Client: The target is the protein-export chaperone SecB: MTQNVGKQENLRFDGVKFYAVHFDILGEPAENTDINLDVTPKVFYHSETKFDIVYDVELTASDVFKINIRSVGYFELSQEILKNINIKKQLINTNAPAIAFPYIRSFISAFTANLGTIPSLTIPTHFFKGELEEFND

The starting nanobody, numbered sequentially along its chain, is: EVQLQASGGGLVQPGGSLRLSCAASGIIFNLAFMSWYRQAPGKQREVVATILNGGGTFYQDSVEGRFTISRDMAKNTVYLQMNSLKPEDTAVYFCNALVLGGGATFYWGQGTQVTVSS

This is the structural model for those sequences.
């Protein structure tokens, strides 16, 4: 990593794809139905430079509905970034998940708004800290 | 053209405070992640704090609770308020922008020296 000022391309983002979307109606809404959300990102490595950010989102209301979504963001590091482990860790564990997350949030809002059977849901902004778990599915 | 100018470093006693500033040009903060990095002698440059384009913040464990990253949209300036400074915070501090759009592009500013010594 050079110490000179200026432009340096370190991370390519190749978009987000939604691979699996499942929606089940389980029953009628009740007062005080709790909604639970799991939106923790994981990482899948193709090579030293090429990786995916995987969100397996589960959004549930006990006995009312269940939504499962698999979303994958595609990323590639430039070769020069491999020389600085701290910058590499920042890009993989923080920046890439943060680039991909708005796509998932927007998709869920639009998807639920068009179902007609449950209210539109917008998941809260979530910021992840530390190293991502590897995706092994 | 993107340019980042960092300032505000200096010599301070342990327990003291400093505020770093990074004046940016050529960047719209709604389209960038802004970060402060630091580099101590003999070590690799490491992230200290990040503020996302939406305003969310991240901190290295060793500075959380002591440092605050913020921005002034009108002045196009990012700040790092450093409180309760310790000798291990001694480093050159660098302002960084990750500009979104097409691909994510890094831009670096010049460093500003922070020295924490009695």
């Amino acid at each position: 990593m050079t110490q000179n000022v200026g432009k340096q391309e370190n991370l390519r983002f190749d978009g987000v794809k939604f691979y699996a979307v499942h929606f089940d109606i389980l029953g009628e809404p009740a007062e005080n139905t709790d909604i639970n959300l799991d939106v923790t990102p994981k990482v899948f490595y193709h090579s030293e430079t090429k990786f995916d950010i995987v969100y397996d989102v589960e959004l549930t209301a006990s006995d009312v509905f269940k939504i499962n979504i698999r979303s994958v963001g595609y990323f590639e590091l430039s070769q020069e970034i491999l020389k600085n482990i701290n910058i590499k860790k920042q890009l993989i564990n923080t920046n890439a998940p943060a680039i991909a997350f708005p796509y998932i949030r927007s998709f869920i809002s639009a998807f639920t708004a068009n179902l007609g059977t449950i209210p539109s849901l917008t998941i809260p902004t979530h910021f992840f800290k530390g190293e991502l778990e590897e995706f092994n599915d | 053209e993107v340019q980042l100018q960092a300032s505000g470093g200096g010599l301070v006693q342990p327990g003291g405070s400093l505020r770093l500033s990074c004046a940016a040009s050529g960047i719209i903060f709604n389209l960038a992640f802004m970060s402060w990095y630091r580099q101590a002698p003999g070590k690799q440059r490491e992230v200290v704090a990040t503020i996302l384009n939406g305003g969310g913040t991240f901190y290295q464990d060793s500075v959380e609770g002591r440092f605050t990253i913020s921005r002034d949209m009108a002045k196009n300036t990012v700040y790092l308020q450093m409180n309760s400074l310790k000798p291990e915070d001694t480093a050159v501090y660098f302002c960084n922008a990750l500009v979104l759009g097409g691909g994510a592009t890094f831009y670096w500013g010049q460093g500003t020296q922070v020295t924490v010594s009695s």

Consultant: Every verdict on binding comes from a prediction, and the structures too are computed rather than measured.

Client: What does Thr50Asp, in the binder's CDR2, do?

Consultant: Its predicted effect is negative. Thr50 donates or accepts a hydrogen bond at the target's Gln90, whereas the aspartate candidate cannot be placed reliably on SecB. A charge may be costly where a small neutral hydroxyl fits, but there are no new contacts to check that against. The starting design remains the parent sequence, the one each mutation is built on and compared with.

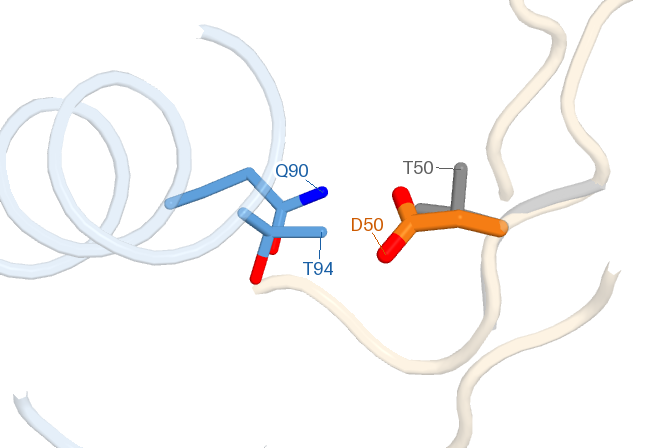
Thr50Asp is laid onto the parent's pose near target Gln90 and Thr94, with the old side chain gray, the new one orange and the target's residues blue. Throughout, dashed lines are the polar contacts of just the one model drawn; the description keeps to bonds found in a majority of the models.

Client: How about Ser35Pro in CDR1?

Consultant: That candidate is predicted to bind far worse. Ser35 only grazes the target's Gln90, and with proline no dependable binding arrangement emerges. So light a contact hardly accounts for the loss. Proline removes a backbone NH and restricts the chain's angles, so it may distort the nanobody's own strand. Serine stays.

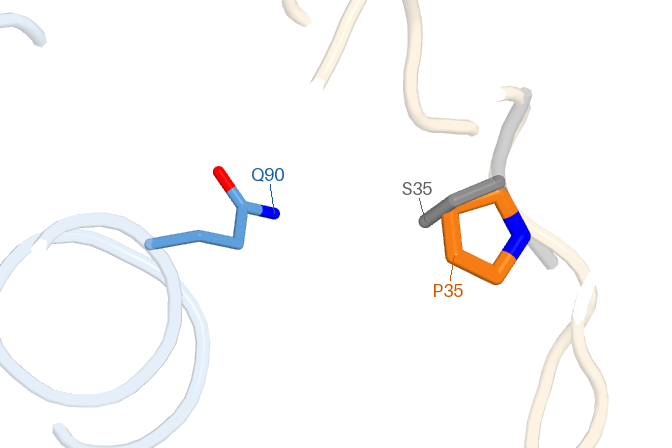
Ser35Pro is overlaid on the parent's pose beside target Gln90.

Client: And Tyr107Pro, in CDR3?

Consultant: It is predicted to destabilize the complex greatly, so it is dropped. Tyr107 rests against the target's Lys7, while the proline candidate has no trustworthy placement. In the parent sequence, the flanking binder residues Phe106 and Trp108 pair through their backbones with target Gln8 and Gly6, respectively. Proline plausibly disrupts the shape that this pairing needs.

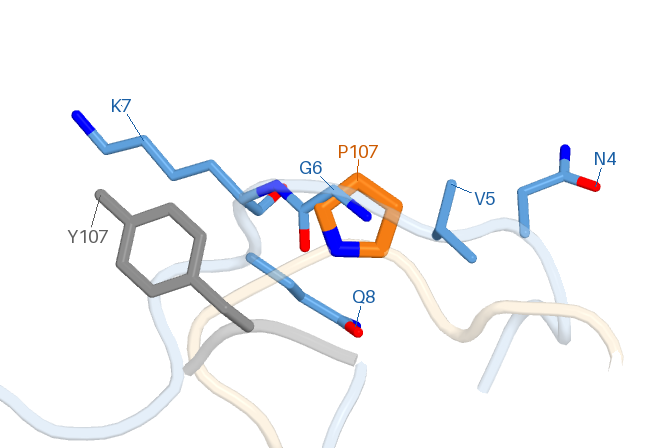
Tyr107Pro is superimposed on the parent's pose alongside target Asn4, Val5, Gly6, Lys7 and Gln8.

Client: What happens with Ala104Met, in the same loop?

Consultant: This candidate is predicted to bind better. Ala104 offers a backbone hydrogen bond to the target's Leu11. Methionine keeps it, adds another to target Asn10, and lays its side chain against target Leu11, Phe13 and Ile99. The likely benefit is that a long, flexible, nonpolar chain covers a hydrophobic patch beyond alanine's reach.

Elsewhere, the backbone of binder Phe106 gains a hydrogen bond to target Asn10, while binder Tyr37 loses its contact with target Ile87 and binder Trp108 its bond to target Gly6. Met104 joins the parent sequence.

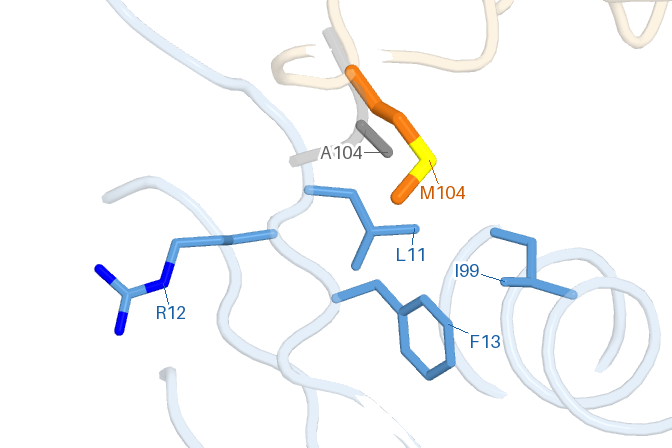
Ala104Met is shown with target Leu11, Arg12, Phe13 and Ile99.

Client: How does Phe106Tyr, also in CDR3, fare?

Consultant: The predicted effect is strongly negative. Phe106 sits against the target's Asn10, Ile81, Ile87 and Leu91. Tyrosine keeps Ile87 and Leu91, loses Ile81, shifts its backbone bond and some packing from Asn10 to target Glu9, and hydrogen-bonds to target Asn95. Binder Tyr37 and Tyr107 also pick up target Ile87 and Gly6, respectively.

I infer that putting a hydroxyl in this largely hydrophobic site costs more than the new hydrogen bond repays. The parent sequence is unchanged.

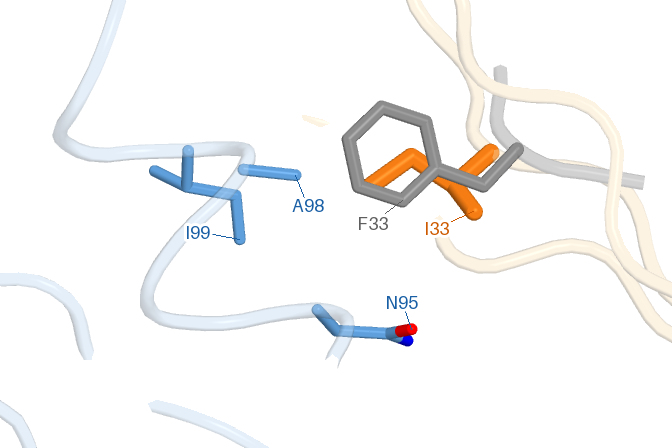
The next comparison, Phe33Ile, is shown with target Asn95, Ala98 and Ile99.

Client: What about Phe33Ile, in CDR1?

Consultant: It is predicted to bind worse. Phe33 spans Asn95, Ala98 and Ile99 on a target helix, and isoleucine holds Asn95 and Ile99 but misses Ala98. The shorter, branched side chain seems to cover too little of the helix face, so phenylalanine is retained.

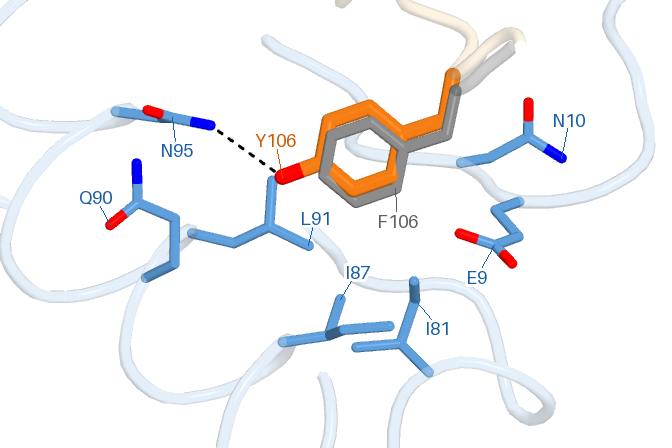
Phe106Tyr is shown among target Glu9, Asn10, Ile81, Ile87, Gln90, Leu91 and Asn95.

Client: What comes of Tyr59Phe in CDR2?

Consultant: Predicted binding is essentially unchanged. Neither residue makes lasting contact with SecB, so the hydroxyl probably matters little to the interface. The parent sequence keeps Tyr59.

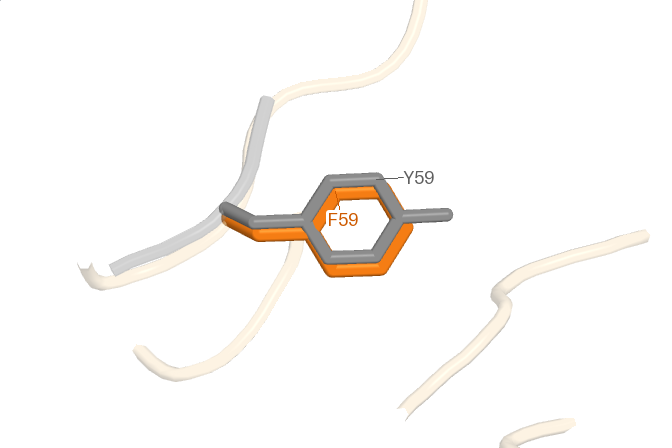
Tyr59Phe is shown with no target residue near enough to draw.

Client: And the same exchange in CDR3, Tyr107Phe?

Consultant: Here the predicted effect is positive, and Phe107 is carried forward. In the current parent sequence, Tyr107 merely brushes the target's Asn4, and phenylalanine has no persistent partner on SecB. The contacts do not explain the gain.

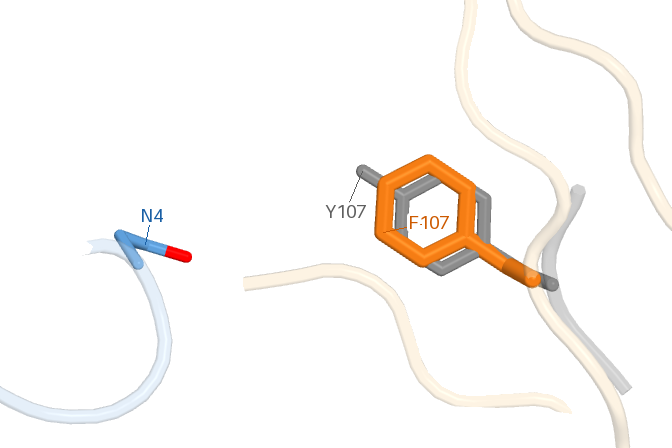
Tyr107Phe is shown near target Asn4.

Client: What does Phe106Met do?

Consultant: It is predicted to stabilize the complex. Methionine preserves the backbone hydrogen bond to target Asn10 and the packing against target Asn10, Ile87 and Leu91. It gives up target Ile81, and binder Phe58 loses a contact with target Lys129. With no contact added, the reason is uncertain, though a flexible nonpolar chain may settle here more easily than a rigid ring. Met106 enters the parent sequence.

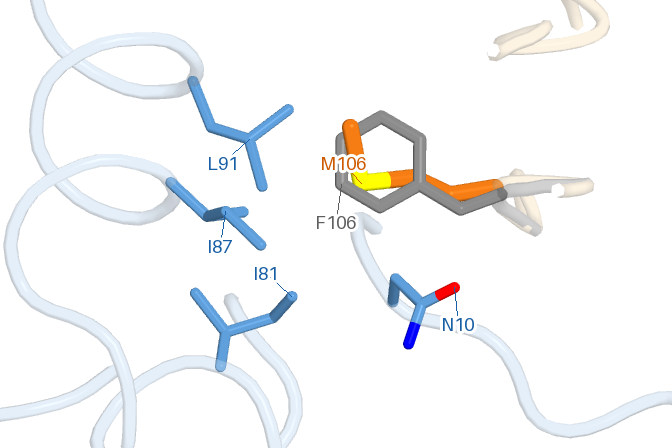
Phe106Met is shown with target Asn10, Ile81, Ile87 and Leu91.

Client: From there, what about Met106Gln?

Consultant: This candidate is predicted to bind much worse. Glutamine retains the contacts with target Asn10 and adds a backbone bond to target Gln8, but no longer lies against target Ile87 or Leu91. Binder Thr105 also loses its hydrogen bond to the backbone of that Gln8.

Glutamine is close to methionine in size but polar. Together with the tyrosine result, this suggests that the site favors a nonpolar side chain. Methionine stays.

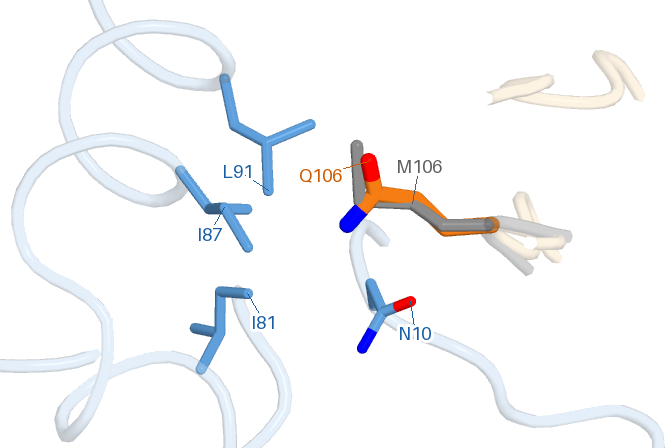
Met106Gln is shown with target Asn10, Ile81, Ile87 and Leu91.

Client: How does a candidate combining Phe33Ile in CDR1 with Leu52Lys and Phe58Tyr in CDR2 compare?

Consultant: The combination is predicted to destabilize the complex severely. Ile33 again misses the target's Ala98. Lys52 touches target Ala98 and Phe127 as leucine does, but brings a charge to a nonpolar surface. Tyr58 leaves target Thr94 and Phe127 for target Lys129. Phe33Ile is unfavorable alone in an earlier parent sequence, but the share of each mutation here cannot be separated. None is kept.

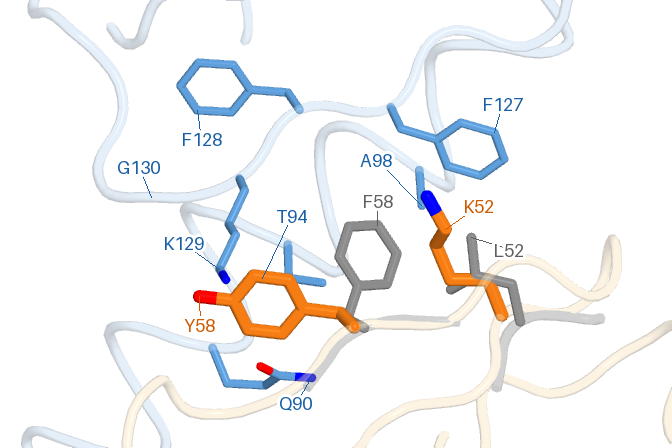
Phe58Tyr and Leu52Lys are shown with target Gln90, Thr94, Ala98, Phe127, Phe128, Lys129 and Gly130.

Client: What is the result of Leu98Ile in CDR3?

Consultant: Its predicted effect is large and negative. Binder Leu98 presses against target Asn95, whereas isoleucine only skims Asn95 and target Leu91. The backbone bond between binder Gly102 and target Phe13 also disappears. Isoleucine branches closer to the backbone, which may shorten its reach and nudge the loop out of position. The mutation is set aside.

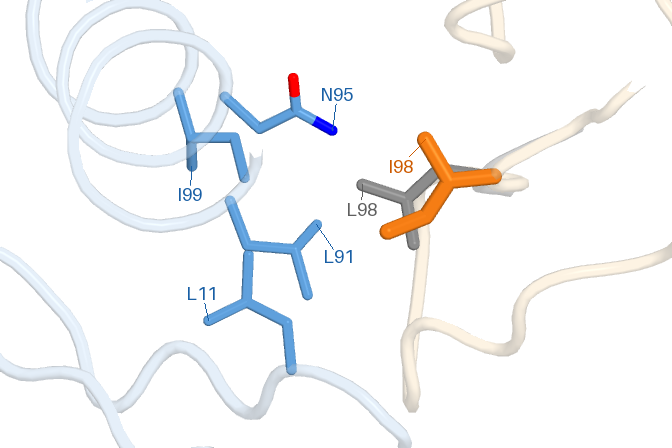
Leu98Ile is shown with target Leu11, Leu91, Asn95 and Ile99.

Client: And Phe33Met in CDR1?

Consultant: It is predicted to bind about as well as the parent sequence. Methionine reaches target Asn95, Ala98 and Ile99, just as phenylalanine does, although binder Gln44 loses its hydrogen bond to the backbone of target Ile85. Covering this helix face appears to matter more than being aromatic. Phe33 remains.

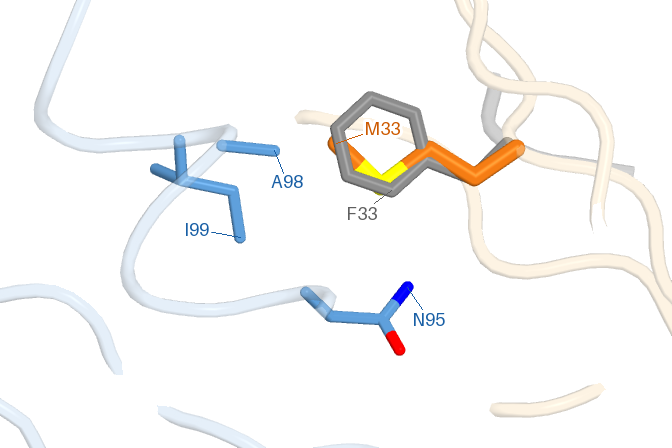
Phe33Met is shown against target Asn95, Ala98 and Ile99.

Client: What about Leu52Thr in CDR2 together with Leu98Met and Gly103Thr in CDR3?

Consultant: Together they are predicted to stabilize the complex. Thr52 gives up leucine's packing against target Ala98 and Phe127, keeping just a faint touch on Ala98. Binder Met98 holds target Asn95 and extends to target Leu11. Thr103 rests on target Asn10, where glycine has only glancing contacts with target Glu9, Leu11 and Arg12.

The loop's hydrogen bonds rearrange too. Binder Met104 and Met106 lose their backbone bonds to target Asn10, binder Thr105 switches its bond from target Gln8 to Asn10, and Met106 gains a backbone bond and packing with target Glu9. A closer CDR3 fit may outweigh the lost CDR2 contact, but no single mutation can take the credit. All three are carried forward.

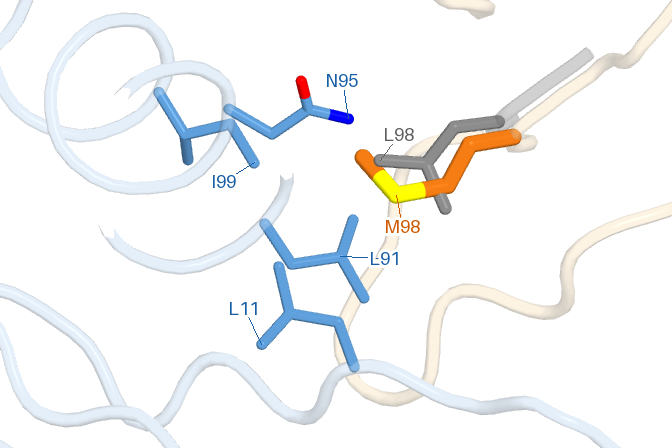
Leu98Met is shown with target Leu11, Leu91, Asn95 and Ile99.

Client: How does Phe33Leu in CDR1 turn out?

Consultant: The predicted effect is negative, so phenylalanine stays. Leucine touches target Asn95 but loses target Ala98 and Ile99. Binder Gln44 also loses its bond to target Ile85, though that happens with methionine at no evident cost. Insufficient reach is the likelier cause, as with isoleucine.

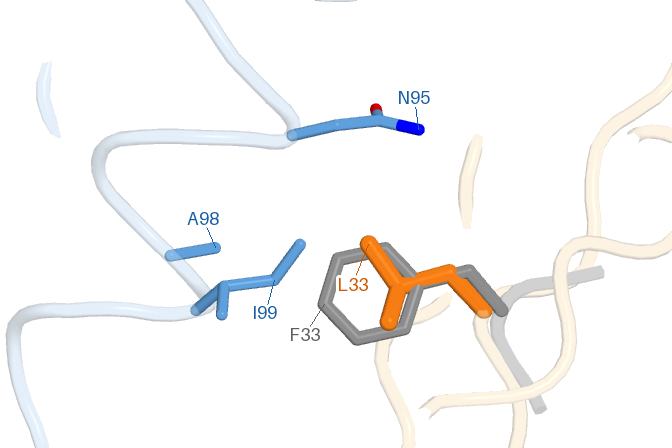
Phe33Leu is shown beside target Asn95, Ala98 and Ile99.

Client: Which design is best overall?

Consultant: The one carrying Leu52Thr, Leu98Met, Gly103Thr, Ala104Met, Phe106Met and Tyr107Phe. It is predicted to bind far better than the starting nanobody, and its interface is modelled with confidence. Its sequence is: EVQLQASGGGLVQPGGSLRLSCAASGIIFNLAFMSWYRQAPGKQREVVATITNGGGTFYQDSVEGRFTISRDMAKNTVYLQMNSLKPEDTAVYFCNAMVLGGTMTMFWGQGTQVTVSS

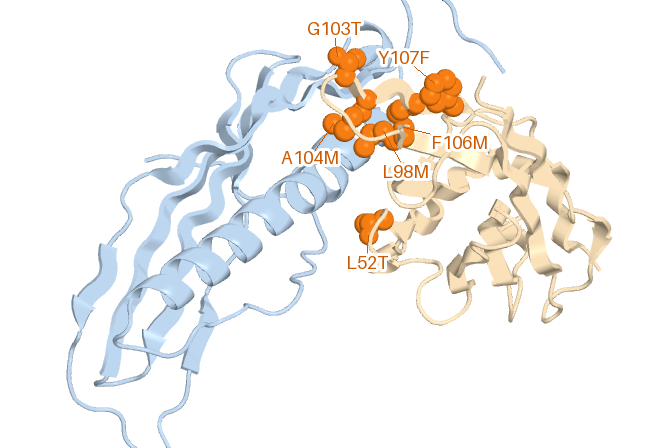
The whole final complex is shown with the target pale blue, the binder pale orange and the side chains that differ from the start as orange spheres.

Client: So what does this target want from a binder?

Consultant: The predictions favor a CDR3 whose backbone pairs with target Glu9, Leu11 and Phe13 while flexible nonpolar side chains cover the nearby hydrophobic surfaces. Binder Met104 serves target Leu11, Phe13 and Ile99, and binder Met106 serves target Ile87 and Leu91. Methionine also fits at binder position 98, though it is supported only in combination with Thr52 and Thr103. Phenylalanine is favored at 107 for reasons the contacts leave open.

Outside CDR3, they favor a long nonpolar residue at binder position 33, phenylalanine or methionine, spanning target Asn95, Ala98 and Ile99. The best design also keeps binder Thr50 bonded to target Gln90 and binder Phe58 against target Thr94, Ala98 and Phe127. Its framework residues Gln44 to Val47 meet the target between Lys83 and Gln90, and its Asp61 and Glu64 form salt bridges with target Lys129, though no candidate tests these framework contacts.

In the binder, the predictions argue against proline at 35 or 107, aspartate at 50, polar groups at 106, isoleucine at 98, and shorter branched side chains at 33.